The target is a hemerythrin domain-containing protein from a Candidatus Bathyarchaeota archaeon: MKVINLTKIDPISQFRSEHVKIRDALLDLIDAINKRDAPKALEILSQLNVIVGPHFRWEEESLYPVMERFFGRQYLEYLLSAHDRIVRRAKDLLEILSVKEIKPEQAETLSSIVRNEIIPHTIECDGISLFAEKLSEEEMEKLRNDLERTHKEGVPLLEWAEKIKDEERIRRGLKARALT

The starting binder is a nanobody: QVQLQESGGGLVAAGGSLRLSCAASGNISSFMAVGWYRQAPGKERELVASIIVYGKTNYADSVKGRFTISRDNAKNTVYLAMASLKPEDTAVYYCAAAKRYKGLSGDYKEEEYDYWGQGTQVTVSS

Predicted structure:
Amino acid sequence: MKVINLTKIDPISQFRSEHVKIRDALLDLIDAINKRDAPKALEILSQLNVIVGPHFRWEEESLYPVMERFFGRQYLEYLLSAHDRIVRRAKDLLEILSVKEIKPEQAETLSSIVRNEIIPHTIECDGISLFAEKLSEEEMEKLRNDLERTHKEGVPLLEWAEKIKDEERIRRGLKARALT
Amino acid sequence: QVQLQESGGGLVAAGGSLRLSCAASGNISSFMAVGWYRQAPGKERELVASIIVYGKTNYADSVKGRFTISRDNAKNTVYLAMASLKPEDTAVYYCAAAKRYKGLSGDYKEEEYDYWGQGTQVTVSS
């Protein structure tokens, strides 16, 4: 067990604590949806938009690249595509929850999406941190600095997803160079 | 109950700059759109700029290239940076917010904004 400097932010501990907050919010979202309380469900989804944005950005820009040597590019590209699917589902939830009435069949569909499609990714992504003790001090410092930057900037999920589309050319260029 | 408060208005010479602020008492992340409207004396209120939950911005043709809308979720504030101001920009400027999601288009009509501020006067002298 490594001795952690308690005066510095531990990026892995913060990452795991964010998953706890996201999990609890997703469970509350399911409960609000099952009660067909659209205003409450929309409030929770709006809070998730703010929390998950910096969380996804940090994973995409910092954690996944650092972890590539353990998991390989193909698996991390799978995790990135899961982020795209989650964004699409967040938009679906927003569209339906924006009306004043949730019908019983909509509540079943929406809660199933959260339970079966969104929550499992949180578990899968949290598990990547099992490799944290294999990281160098330089890799951990990179994770810490990037976490501070992404969370200070605080770009919400839906806005971040649109920014990524605008920057896709740059990412494709980096992937092309890596393949050569 | 959400309350919106504008600030940053005032008197400025033509060619000058101002930055308006719209602060919300509630969580600004809960809005699907925030817009700036203006109303000059004797005229109908008109959209100046808007920003939606995706971050996409829209501008009236009369202000494109001169005005910039932005949102700072950490400060719970939306800004309107106004540059190259003209006497015809003289108006009361209102912040408005909508909670209803309308998809990717973000084309909100004035009546779809649920919350309105009190307004702040901008006067541009020649």

The site is largely helical. The nanobody's CDR1 and CDR3 loops meet the target around L94, CDR2 rests against target L158, and framework R71 forms a salt bridge with target E159. Numbering is sequential along each chain, not an antibody scheme. All structures and effects on binding described here are computed predictions, not laboratory measurements.

## Design 1: Y54R

Binder Y54, in CDR2, lies against target K91, L158 and E162. What does Y54R do?

Prediction: It underperforms the starting design in silico and cannot be placed reliably. A flexible, charged side chain may suit hydrophobic L158 poorly. The start remains the incumbent, the best design so far.

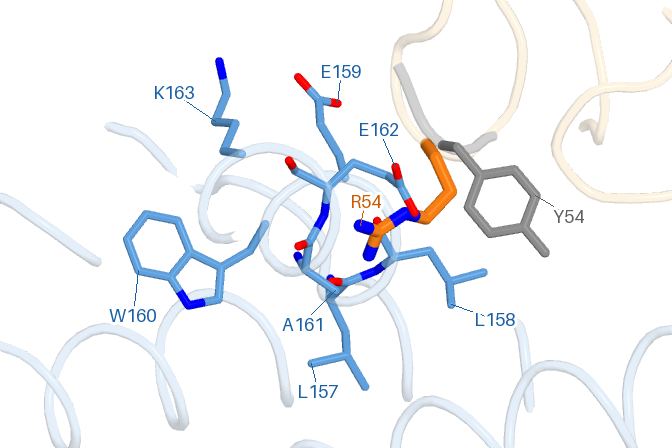
Y54R overlaid on the earlier pose near target L158, E159 and E162, with the old side chain gray, the new orange and target residues blue. Each close-up shows one of several predicted models, with close polar atoms joined by dashes; a bond that most other predictions lack is treated as absent in the text.

## Design 2: L104E

In CDR3, L104 only grazes target K91 and E162. How does L104E fare?

Prediction: It scores far above the incumbent and replaces it. The glutamate lies along K91 and forms a salt bridge with it, which probably outweighs repulsion from nearby E162. Binder N73 also gains a hydrogen bond to the target's G154 backbone.

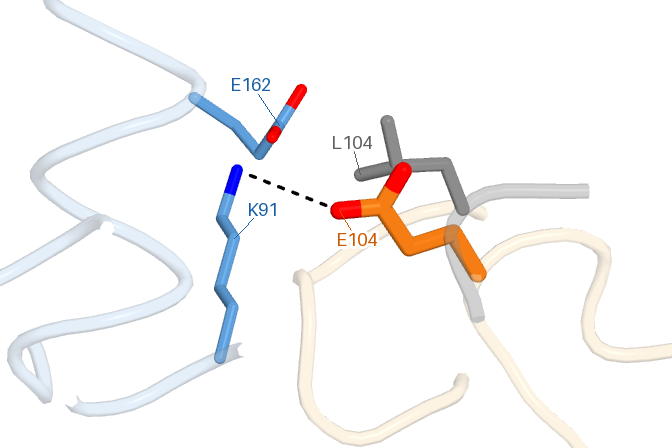
L104E beside target K91 and E162.

## Design 3: S30L

The backbone of S30, in CDR1, hydrogen-bonds to target S46. What follows from S30L?

Prediction: Modelled affinity is higher, and the mutation is kept. Leucine settles against target S46, Q47 and V50, although binder N73 loses its bond to G154. Added hydrophobic surface may be what helps.

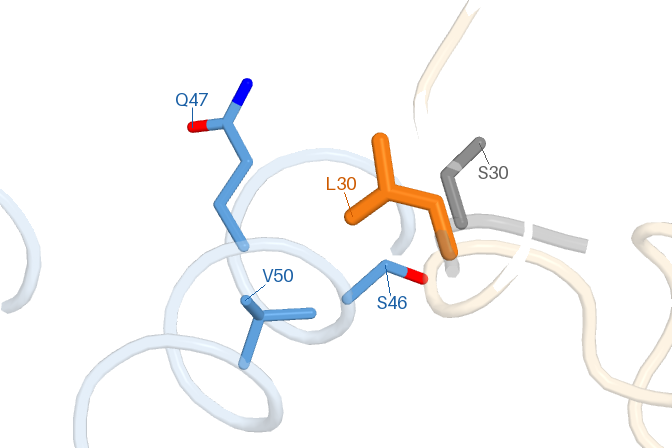
S30L with target S46, Q47 and V50.

## Design 4: Y101L and E104D

In CDR3, Y101 covers target L94 and E95, while E104 pairs with target K91. What if Y101L and E104D come together?

Prediction: The pair falls far below the incumbent in silico, with no dependable binding geometry. Losing the ring or shortening the acid's reach could be responsible; neither is tested alone.

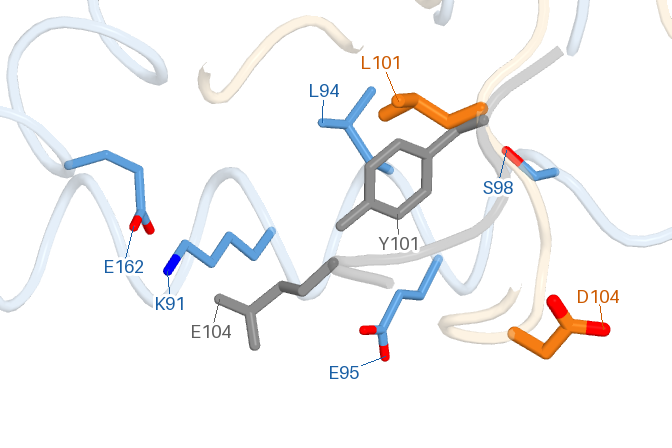
Y101L and E104D overlaid on the earlier pose, near target K91, L94 and E95.

## Design 5: Y54W

Binder Y54 still contacts target K91, L158 and E162. How does the larger ring of Y54W compare?

Prediction: It is predicted to weaken binding greatly, so tyrosine stays. The nanobody's placement becomes uncertain, perhaps because tryptophan is too bulky here.

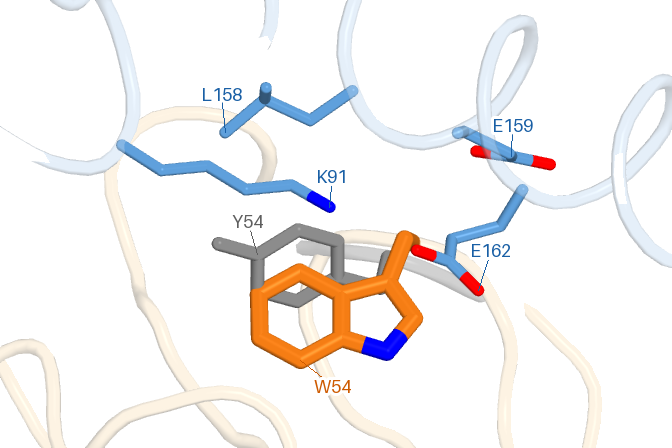
Y54W among target K91, L158, E159 and E162.

## Design 6: Y54S and Y101K

Binder Y54 meets target K91, L158 and E162, and binder Y101 meets L94 and E95. What comes of Y54S with Y101K?

Prediction: The design scores far below the incumbent and is dropped. No trustworthy pose emerges. Removing both rings plausibly costs too much packing, though their shares cannot be separated.

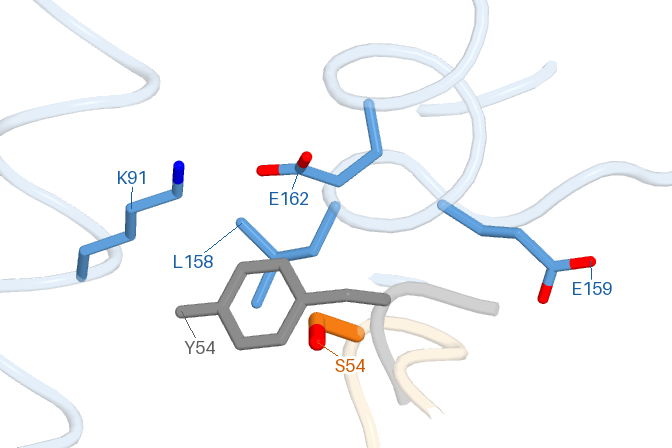
Y54S near target K91, L158 and E162.

## Design 7: G55K

G55, in CDR2, makes only faint contact with target E159. What happens when G55K puts a positive charge there?

Prediction: Expected affinity is much lower, the pose is unresolved, and glycine stays. Despite the nearby acid, the loop may need glycine's small size or backbone freedom.

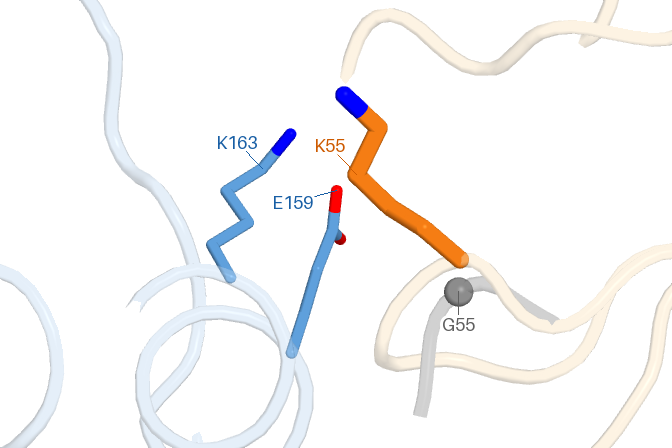
G55K overlaid on the earlier pose, with target E159 and K163.

## Design 8: S29R and Y54I

In CDR1, S29 skims target N49, V50 and P156, while binder Y54 leans on K91, L158 and E162. What do S29R and Y54I do together?

Prediction: They outperform the incumbent in silico by a wide margin, and both carry forward. R29 stretches across V50 and P156 and hydrogen-bonds to the target's G154 backbone. I54 keeps L158 and E162 but leaves K91.

Elsewhere, binder N73 gains contact with target V155 and binder R100 engages target S98, while binder L30 loses V50. Arginine's reach and isoleucine's compactness may both contribute, but this design cannot divide the credit.

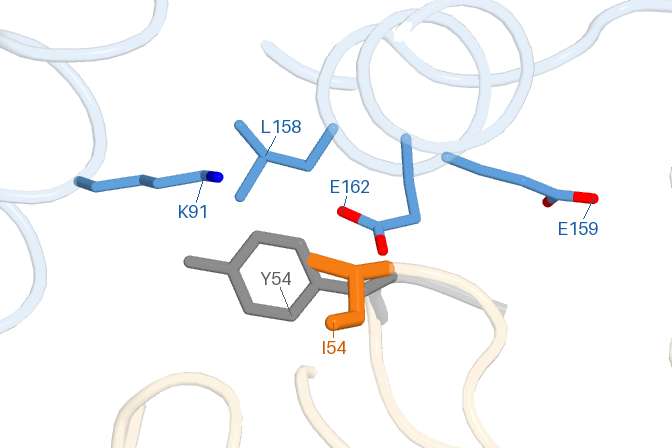
Y54I with target K91, L158 and E162.

## Design 9: R100Q

R100, in CDR3, rests on target S98 and hydrogen-bonds to the backbones of S98 and V99. What is the effect of R100Q?

Prediction: Computed affinity is far lower, so arginine stays. Glutamine hardly reaches either residue, probably because it is shorter. The pose shifts and binder R29 loses its contacts; a new salt bridge from binder K56 to target E162 does not compensate.

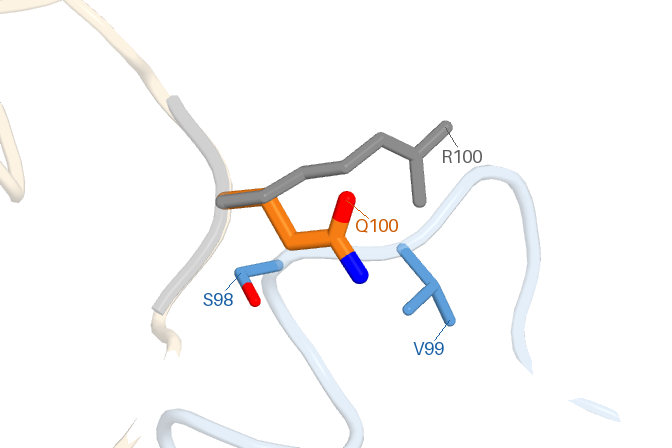
R100Q near target S98 and V99, with the old binder overlaid on the new pose.

## Design 10: M32Y and R100L

M32, in CDR1, touches target S46 and L94, and binder R100 bonds to the S98 and V99 backbones. How do M32Y and R100L perform?

Prediction: They underperform badly in silico, without a credible pose, and are discarded. Leucine's side chain cannot donate hydrogen bonds, and tyrosine may crowd the space that flexible methionine fits. Either could explain the loss.

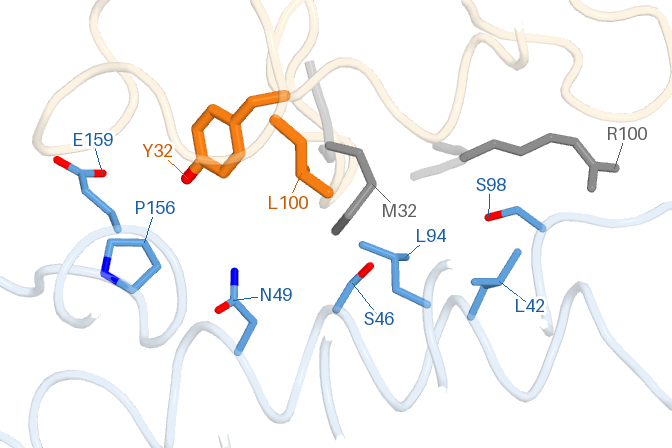
M32Y and R100L with target S46, L94 and S98.

## Design 11: I54V

Binder I54 sits against target L158 and E162. What does trimming it with I54V do?

Prediction: It scores about level with the incumbent, which stays. Valine retains E162 but not L158, suggesting that a compact branched residue can do without the latter contact.

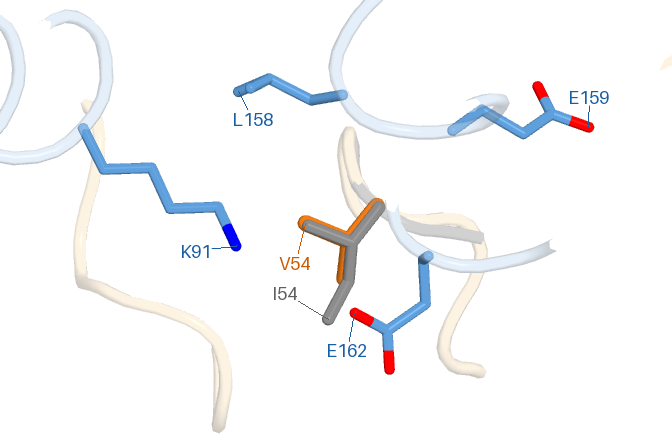
I54V beside target L158 and E162.

## Design 12: R29L

Binder R29 spans target V50 and P156 and bonds to the G154 backbone. Where does R29L leave the design?

Prediction: The mutation is predicted to weaken binding sharply and is not kept. Leucine merely brushes V50, so arginine's length and hydrogen-bonding tip probably matter.

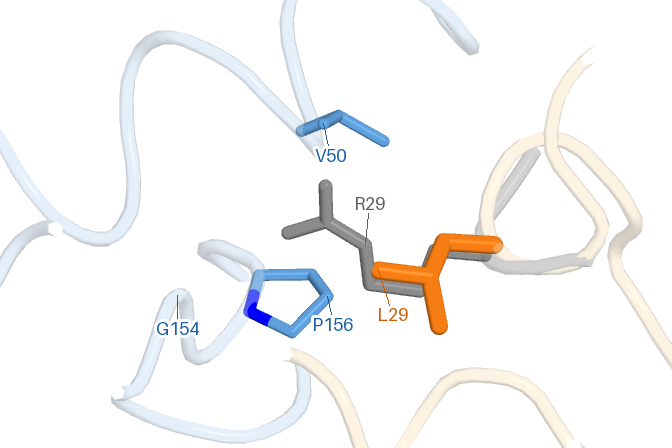
R29L with target V50, G154 and P156.

## Design 13: L30I

Binder L30 contacts target S46 and Q47, and its backbone bonds to S46. What does the isomer swap L30I bring?

Prediction: Modelled affinity is essentially unchanged, and leucine is retained. Isoleucine has only light contact with target S46 and V50, so leucine's exact packing seems dispensable.

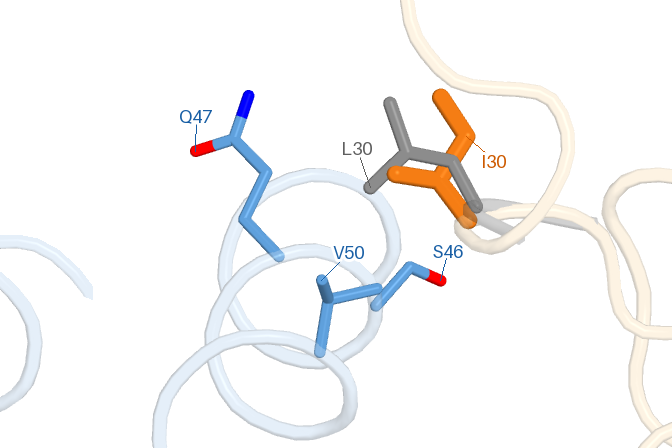
L30I near target S46, Q47 and V50.

## Design 14: G103S

G103, in CDR3, has no lasting contact with the target. How does G103S turn out?

Prediction: It scores far below the incumbent and is set aside. Serine makes no lasting contact either, so direct contacts do not explain the result. Binder N73 loses target V155, P156 and E159 while binder L30 regains V50, possibly because an altered loop reseats the nanobody.

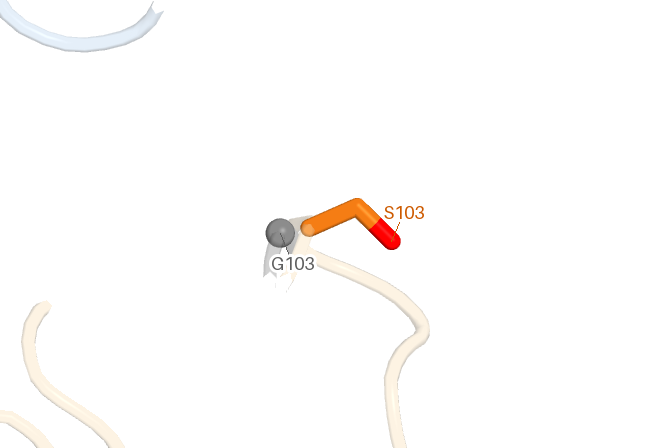
G103S, with no target residue close enough to draw.

## Design 15: I54F

Binder I54 adjoins target L158 and E162. What results from the aromatic mutation I54F?

Prediction: It underperforms heavily in silico, and isoleucine stays. Phenylalanine keeps both contacts and adds target K91. Binder L30 gains V50, but binder M32 loses L94, and binder N73 trades its packing against V155 and P156 for hydrogen bonds to the target's E153 and G154 backbones. The ring may fit locally at the expense of the wider interface.

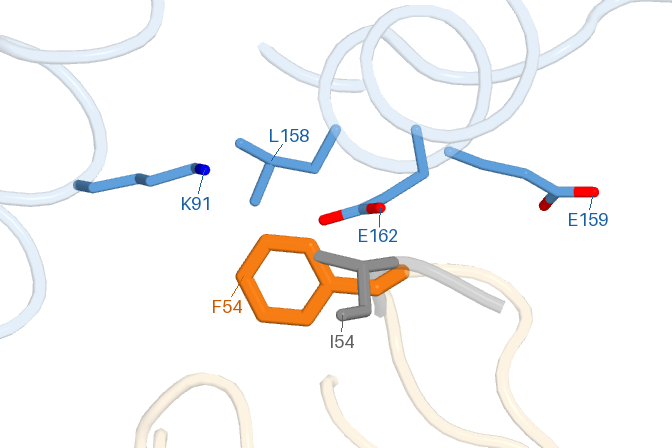
I54F among target K91, L158 and E162.

## What this target wants

The best design overall is design 8, which carries S29R, S30L, Y54I and L104E and scores far above the start in silico: QVQLQESGGGLVAAGGSLRLSCAASGNIRLFMAVGWYRQAPGKERELVASIIVIGKTNYADSVKGRFTISRDNAKNTVYLAMASLKPEDTAVYYCAAAKRYKGESGDYKEEEYDYWGQGTQVTVSS

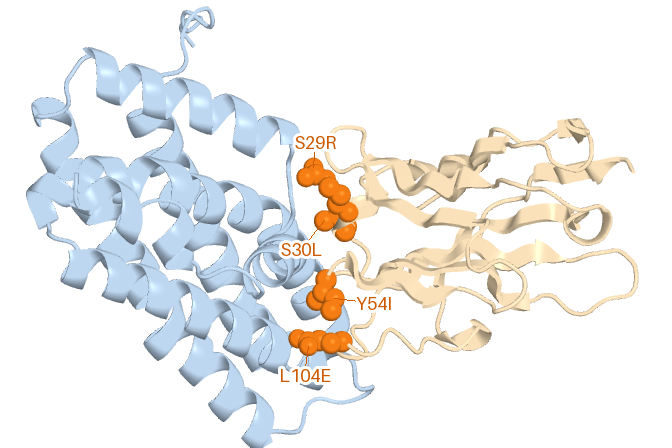
The final complex, with the target pale blue, the binder pale orange and the side chains changed from the start as orange spheres.

The predictions favor arginines at binder positions 29 and 100, long enough to hydrogen-bond to the target backbone at G154 and at S98 and V99, respectively. They favor glutamate at 104, which in the final complex pairs with target K91 and K165. Position 54 does best with compact isoleucine or valine, and position 30 accepts leucine or isoleucine.

Binder M32 and Y101 cover target L94, though each is changed only alongside another mutation, so their individual needs are uncertain. Binder V53 and framework R71, N73 and A74 complete the modelled interface and are never varied.

The predictions argue against arginine or bulky rings at 54, shorter replacements for R29 or R100, and adding side chains at G55 or G103, where a residue can matter while scarcely meeting the target.